# A nanobody against a Hymenobacter HicA family toxin

## The starting design

The target was a HicA family toxin from a type II toxin-antitoxin system of Hymenobacter, and the binder was a 117-residue nanobody. All structures and outcomes here were computed, and no experiment supports them.

Target sequence: MSQRQKFLAQLLAARNASTLSFLTLCSLLRAMGFAERVRGSHHIYTKEGVEEIINLQPAPGGTVKPYQAKQVREILIRYQLTDHGQDDPES

Starting nanobody: QVQLVESGGGLVQAGGSLRLSCAASGITFDDSIMAWYRQDPGKQRALVARIDDGDGTYYDDSVKGRFTISRDNAKNTVHLQMNSLKPEDTAVYYCNAYDIEENRYYWGQGTQVTVSS

The two are predicted to dock like this:
Amino acid sequence: MSQRQKFLAQLLAARNASTLSFLTLCSLLRAMGFAERVRGSHHIYTKEGVEEIINLQPAPGGTVKPYQAKQVREILIRYQLTDHGQDDPES
Amino acid sequence: QVQLVESGGGLVQAGGSLRLSCAASGITFDDSIMAWYRQDPGKQRALVARIDDGDGTYYDDSVKGRFTISRDNAKNTVHLQMNSLKPEDTAVYYCNAYDIEENRYYWGQGTQVTVSS
Repeated sequence: MSQRQKFLAQLLAARNASTLSFLTLCSLLRAMGFAERVRGSHHIYTKEGVEEIINLQPAPGGTVKPYQAKQVREILIRYQLTDHGQDDPES
Repeated sequence: QVQLVESGGGLVQAGGSLRLSCAASGITFDDSIMAWYRQDPGKQRALVARIDDGDGTYYDDSVKGRFTISRDNAKNTVHLQMNSLKPEDTAVYYCNAYDIEENRYYWGQGTQVTVSS
């Protein structure tokens, strides 16, 4: 229903990760309670309870690299974060 | 070439303390995320504590309030202060560095921590 829910559904189903907006993915991760740090072109995401570090860089055109979409998808599923940011009070 | 060298492990009585240290070389330490992992026989390594390239820290629930991770960027070292040790804390502890620019993880050789009852 929401734009974030629609993006999350596309991410989880992604056969065409190159059509996903990089900045929208960053916004989704913040809404899910990930802390963001930016170092050069790297956007680094960490969250209490999540062991993995998410390190994103935009593809040309401001899209998501396919392997990064896969990594994020796997983390969201593993930690049951497929509900649109239930732990983020700002969303 | 990257090297991570752990020290400070050993045998300690339950309720005691140990301070693990990891000296890093061959990486851009200030831009690295540093961590301690543990490994039990037959299991995968599990994250114990992480300190990012700023002041952010993460702890596994089983060690919160007992363990403290810290870093000294001037000496390129990361430490794990382990207090109120329990027999369940017995494991091989590994220093880990994540190089943000290279998107690459590096590992130490491990140091044994043994907590006797």

Residues are numbered sequentially along each chain, without an antibody scheme. The binder's CDR2 faced the target's strand arginines R37 and R39 and, with help from the framework, its loop from E48 to E51. CDR3 lay against the target's R39, H42, I44 and N55, and all three CDRs met target I53. Each mutant was made from, and compared with, the best design so far, called the working design.

## CDR1 and CDR3 around the target's I53

The first mutant was Y98->L + I100->Y, in CDR3. Binder Y98 had rested on target I53 and hydrogen-bonded to target N55, while I100 lay against the target's R39, H42 and I44 and bonded to its N55 through the backbone. Computed binding went down, and the mutant could not be placed reliably. A lost hydroxyl at 98 or extra bulk at 100 could each have been responsible.

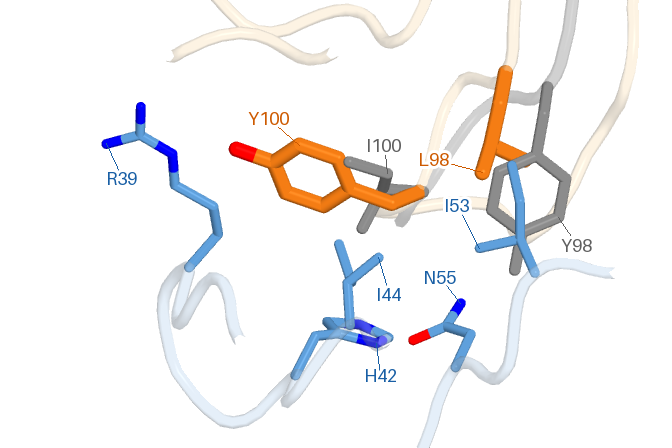
Y98->L + I100->Y near target R39, H42, I44, I53 and N55, with old side chains in gray, new ones in orange and target residues in blue. In every panel, a dashed line is a polar contact in that particular model; the text follows the consensus of the predictions, so the two can differ.

I33->D changed a CDR1 residue that had leaned on target I53. The predicted gain was large, and this became the working design. D33 kept that contact and added a salt bridge to target R37, which probably explains the gain. Elsewhere, binder Y58 left target G49 and gained contact and a hydrogen bond with target T46. Binder L47 formed a backbone hydrogen bond to target E51, while binder R50 lost its bond to the backbone of target V50.

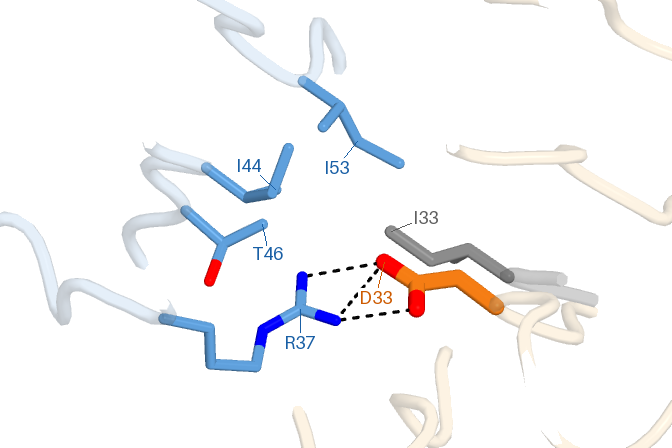
I33->D with target R37, I44, T46 and I53.

Y98->P + I100->Y replaced the tyrosine at the target's I53 and N55 and the isoleucine at its H42, I44 and N55. The mutant scored far below the working design and had no dependable pose. Proline lacks both the aromatic ring and a backbone NH, though the tyrosine at 100 may also have fitted poorly.

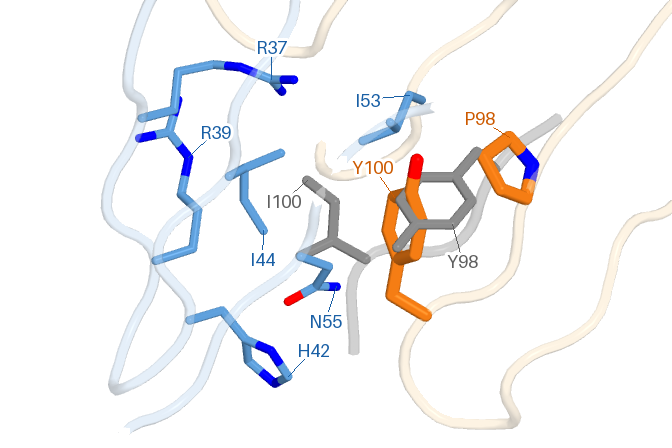
Y98->P + I100->Y laid onto the earlier pose, by target R37, R39, H42, I44, I53 and N55.

## The target's loop and the strand residues beside it

T57->Y + Y59->K altered CDR2, where T57 had grazed target E48 and Y59 had made a backbone hydrogen bond to it. The pair was predicted to weaken binding. Y57 lay against target E48 and bonded to target T46, but K59 only brushed target G49. Binder Y58 lost its hold on target T46, and binder D53 its salt bridge to target R37. The new contacts seem to have come at the expense of established ones.

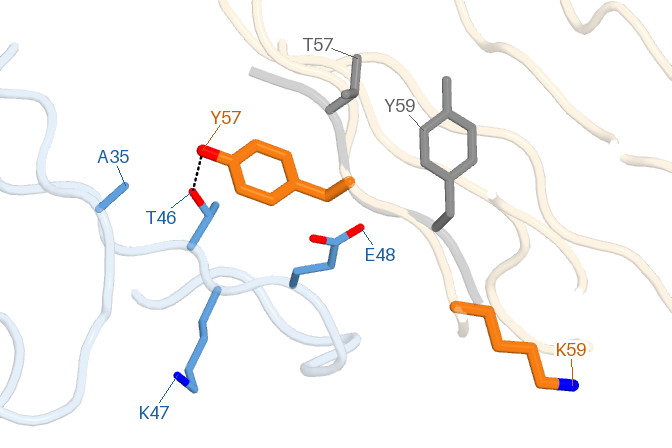
T57->Y + Y59->K, with the old binder laid onto the new pose, near target A35, T46, K47 and E48.

In R50->K + E101->N, the CDR2 arginine had bonded to the backbone of target E51 and rested on target I53, whereas E101 in CDR3 had only skimmed the target's R39 and H42. Computed binding fell sharply, and no credible complex emerged. Lysine keeps the charge but lacks arginine's flat, hydrogen-bonding guanidinium group, a plausible cause that this pair did not isolate.

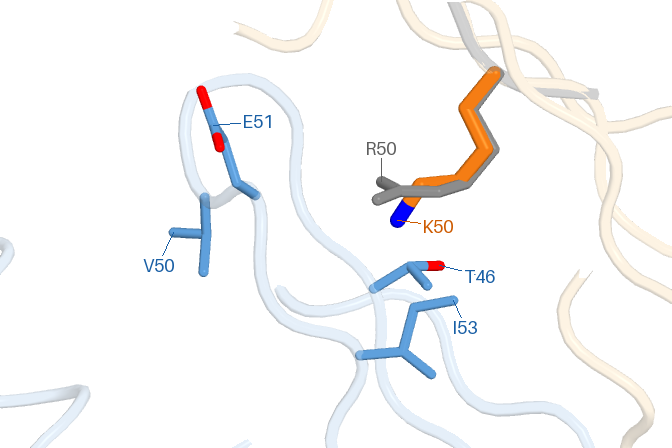
R50->K laid onto the earlier pose, by target T46, V50, E51 and I53.

Y98->S + N103->G shrank two CDR3 residues, the tyrosine against target I53 and N55 and an asparagine in faint contact with that N55. The result was a large predicted loss, with the binder's placement uncertain. Serine has a hydroxyl but probably cannot reach as tyrosine does, and glycine may have loosened the loop.

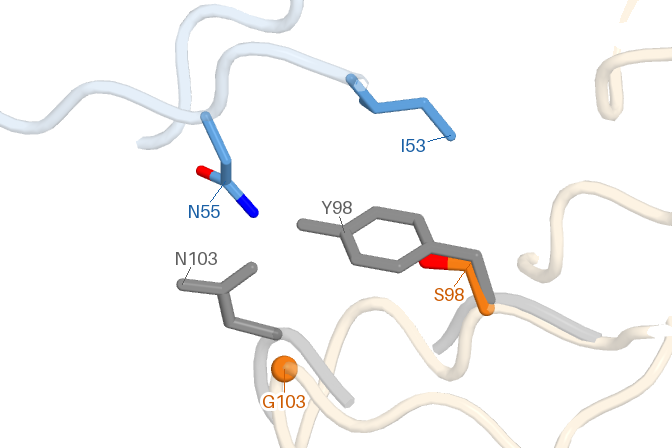
Y98->S + N103->G laid onto the earlier pose, by target I53 and N55.

R50->T + Y58->N replaced the arginine at the target's E51 and I53 and a tyrosine that had bonded to target T46 and lain along target T46 and E48. This mutant was far inferior by the score and found no reliable pose. Both replacements were shorter, which probably left the target's loop poorly supported.

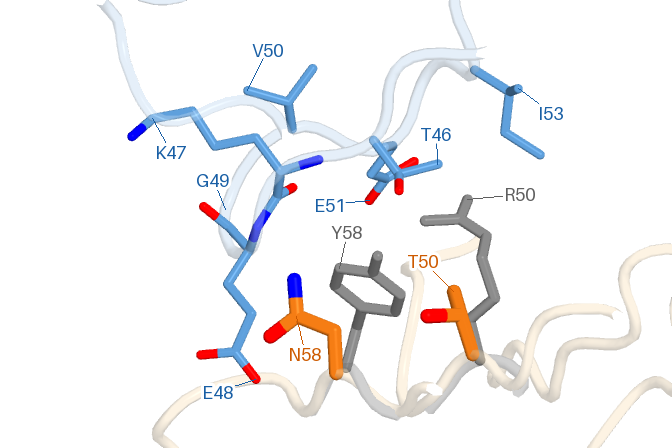
R50->T + Y58->N laid onto the earlier pose, by target T46, K47, E48, G49, V50, E51 and I53.

## Binder position 98 and the target's N55

Y98->M + I100->K put flexible chains in place of the tyrosine at target I53 and N55 and the isoleucine at target H42, I44 and N55. Computed binding dropped steeply, leaving no trustworthy model of the complex. Methionine cannot reproduce the hydroxyl's hydrogen bond, and lysine would bring positive charge close to the target's arginines.

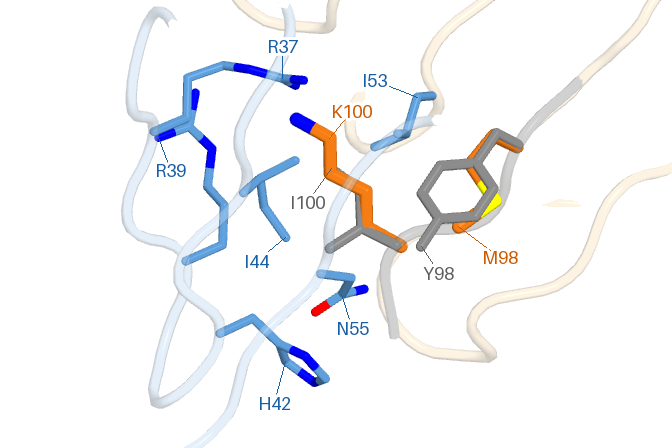
Y98->M + I100->K laid onto the earlier pose, by target R37, R39, H42, I44, I53 and N55.

Y98->F, made alone, removed only the hydroxyl from the residue that rested on target I53 and bonded to target N55. It was predicted to weaken binding greatly, and the binder could no longer be positioned with confidence. Since the ring remained, the hydrogen bond to the target's N55 was probably an important anchor.

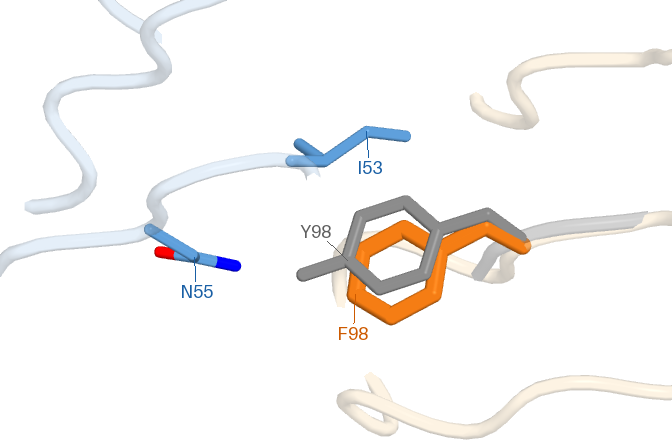
Y98->F laid onto the earlier pose, by target I53 and N55.

Y59->L + Y98->F combined that edit, at target I53 and N55, with a change to the residue whose backbone bonded to target E48. The mutant scored far below the working design, without a settled pose. Y98->F had done as much alone, so little could be learned about leucine at 59.

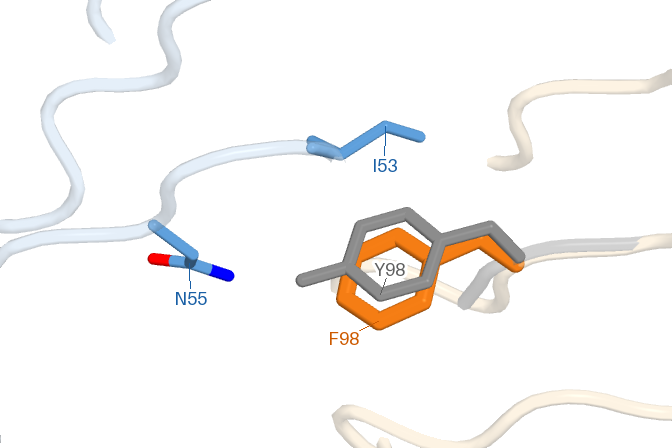
Y98->F laid onto the earlier pose, beside target I53 and N55.

## The surface around the target's R37 and R39

D52->T + D55->G removed two CDR2 carboxylates. Binder D52 had lain against target R37 and formed a salt bridge with it, while binder D55 had no lasting target contact. The mutant was superior by the score and became the working design. T52 still touched target R37, G55 made no steady contact, and binder D61 came close to the like-charged target E48. These contacts do not explain the gain. With binder D33 and D53 already serving target R37, further acids may have crowded the loop with charge, but neither edit was tested alone.

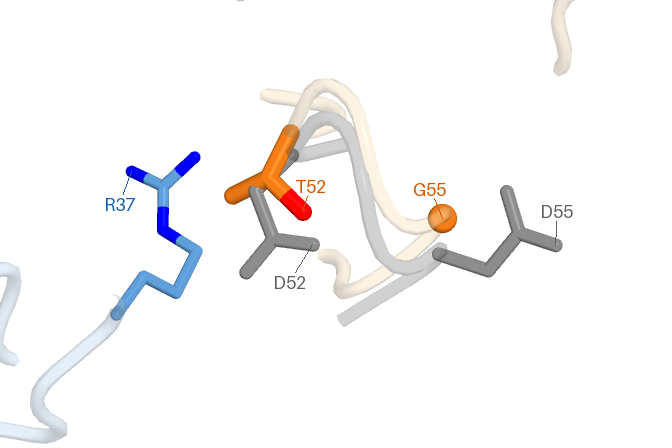
D52->T + D55->G with target R37.

G54->Y + Y58->F changed a glycine that had just reached target R39 and the tyrosine that bonded to target T46 and lay along the target's T46, K47 and E48. A large predicted loss followed. Y54 settled against target R37, and F58 kept the same neighbours without the hydrogen bond. Either that missing bond or the replacement of a flexible loop glycine could have been the cause.

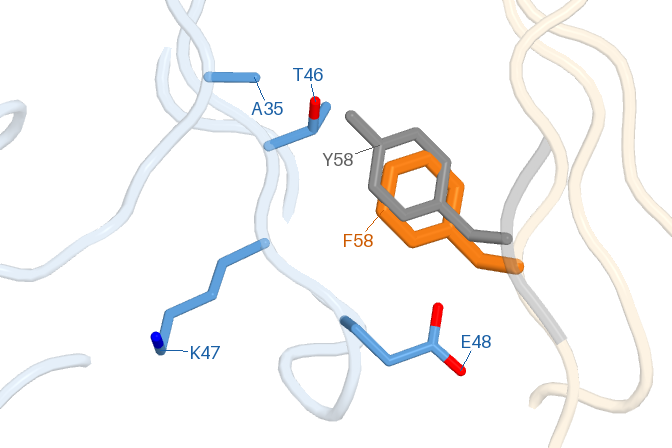
Y58->F with target A35, T46, K47 and E48.

T52->D + G54->E placed acids where threonine had touched target R37 and glycine had grazed target R39. Computed binding went far down, and no convincing pose was found. Although both faced arginines, they flanked binder D53, so repulsion within the loop is plausible, as is a need for glycine at 54.

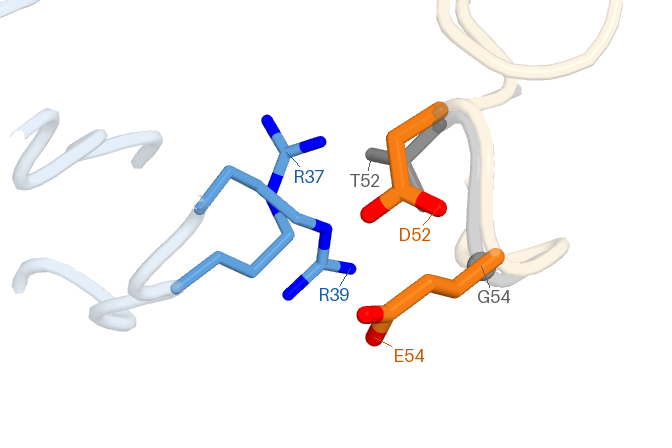
T52->D + G54->E laid onto the earlier pose, by target R37 and R39.

D53->W replaced the binder aspartate that formed salt bridges with both target R37 and R39. It scored below the working design. The tryptophan spread across the target's R37, R39 and I44, and binder D31 picked up a salt bridge to target R39, while binder I100 lost touch with that arginine. Broader contact apparently did not make up for a well-placed charge.

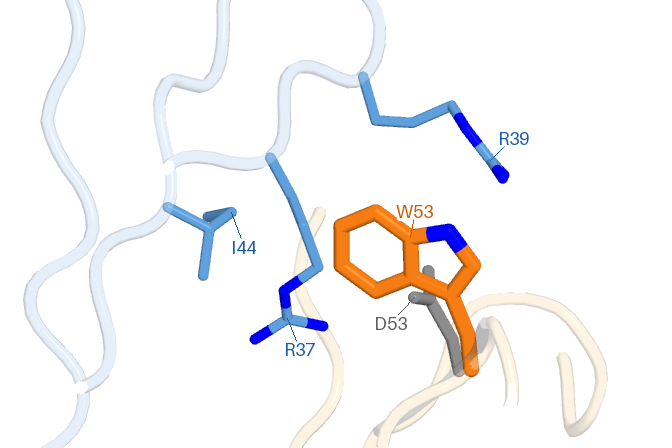
D53->W with target R37, R39 and I44.

E101->S shortened a CDR3 residue in marginal contact with target H42. Computed binding was essentially unchanged, and the edit was not kept. Serine touched that histidine just as lightly, suggesting that this side chain contributed little.

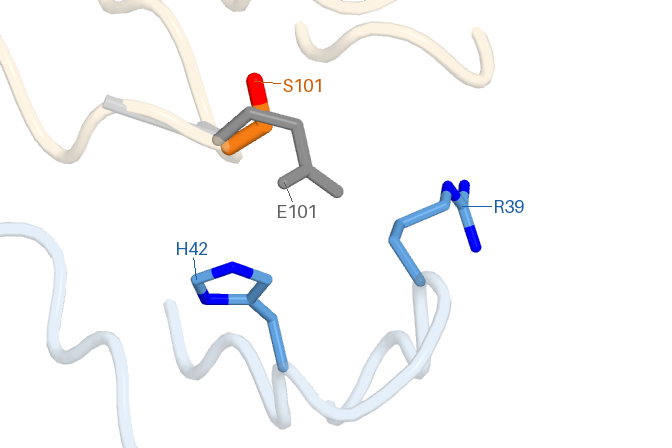
E101->S with target R39 and H42.

T52->N exchanged the threonine against target R37 for an amide. The mutant was inferior by the score. N52 still met that arginine, but binder Y58 lost contact with target K47. Asparagine, like aspartate, lacks threonine's branching next to the backbone, which may help shape this part of CDR2.

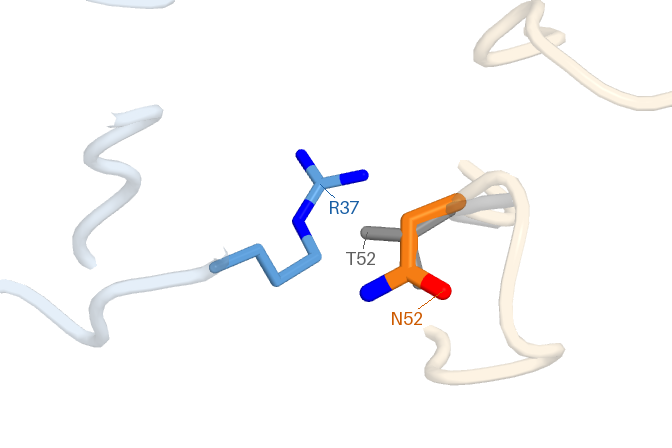
T52->N with target R37.

D53->R + I100->L changed the aspartate paired with target R37 and R39, and the isoleucine that lay on target R39, H42 and I44 and bonded through its backbone to target N55. The pair was predicted to weaken binding severely and gave no reliable complex. An arginine facing two arginines was the likelier cause, though leucine's effect was not separated from it.

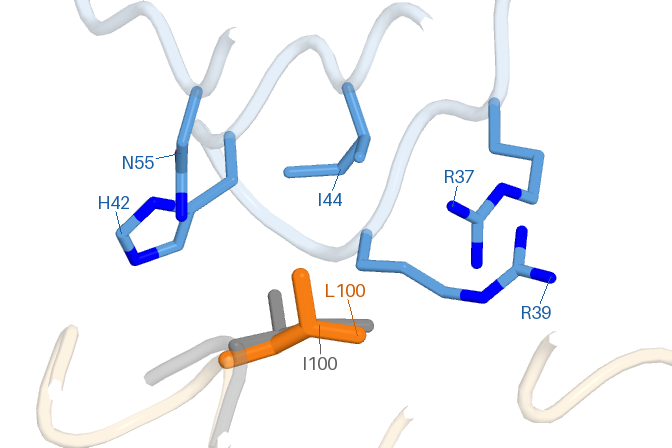
I100->L laid onto the earlier pose, by target R37, R39, H42, I44 and N55.

## The target's R37, I53 and N55

T52->I + Y105->H replaced the threonine against target R37 and a CDR3 tyrosine that had hydrogen-bonded to the backbone of target I53. Computed binding went up, and both edits entered the working design. I52 stayed against target R37, while H105 made no persistent contact. Isoleucine shares threonine's branching and may suit the arginine's aliphatic stem, but the gain cannot be assigned to either edit.

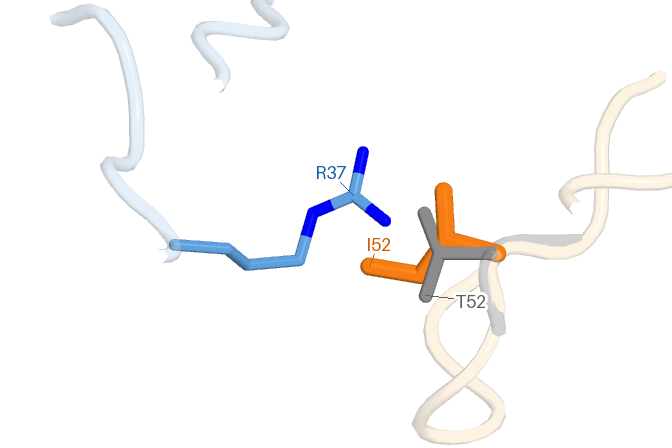
T52->I with target R37.

Y98->F + E101->S changed the tyrosine at target I53 and N55 and the glutamate at the edge of target H42. The outcome was a predicted loss. This time a pose held: F98 lay against the target's I53 and N55, S101 brushed its H42, and binder N103 gained a hydrogen bond to target N55. E101->S had been neutral earlier, so the missing hydroxyl was the likely cause, perhaps partly offset by the new bond.

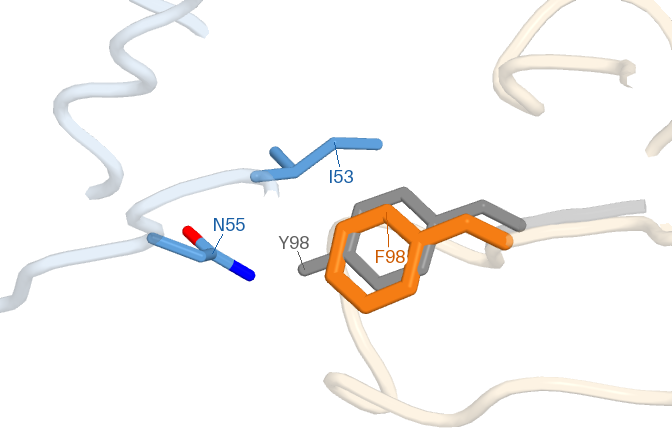
Y98->F with target I53 and N55.

## What the target wants from a binder

The best design carried I33->D, D52->I, D55->G and Y105->H relative to the start. It scored far above the starting design, and its interface was predicted with confidence.

Final nanobody: QVQLVESGGGLVQAGGSLRLSCAASGITFDDSDMAWYRQDPGKQRALVARIIDGGGTYYDDSVKGRFTISRDNAKNTVHLQMNSLKPEDTAVYYCNAYDIEENRHYWGQGTQVTVSS

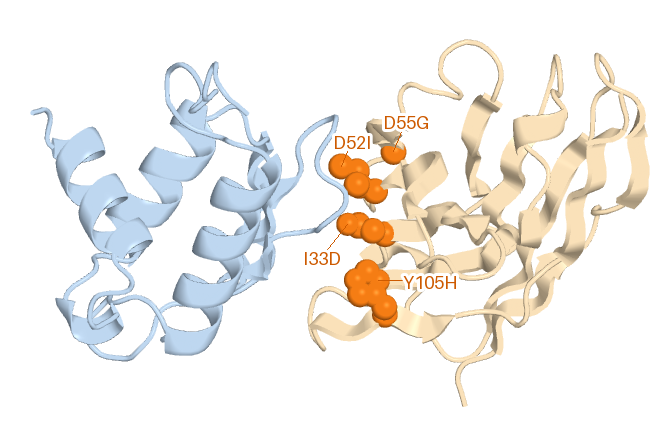
The whole final complex, with the target in pale blue, the binder in pale orange and side chains that differ from the start as orange spheres.

At the target's R37 and R39, the predictions favored precisely placed acids: binder D33, the only edit to give a gain by itself, and binder D53. Between these, at binder position 52, designs with branched, uncharged threonine or isoleucine fared best. Glycine remained at 54, and glycine at 55 and histidine at 105 were carried along in paired edits.

At the target's I53 and N55, the predictions favored tyrosine at binder position 98, hydroxyl included. They also favored keeping binder I100 against the target's R39, H42 and I44, R50 at the backbone of target E51, and Y58 bonded to target T46, although those positions were changed only in pairs. The backbone of binder Y59 and the charge of binder K64 held target E48, while serine served about as well as glutamate at binder position 101.

The predictions argued against tryptophan or positive charge at binder position 53, extra acids on both sides of it, and any trade of the hydrogen bonds to the target's T46 and N55 made by binder Y58 and Y98 for added or purely hydrophobic contact.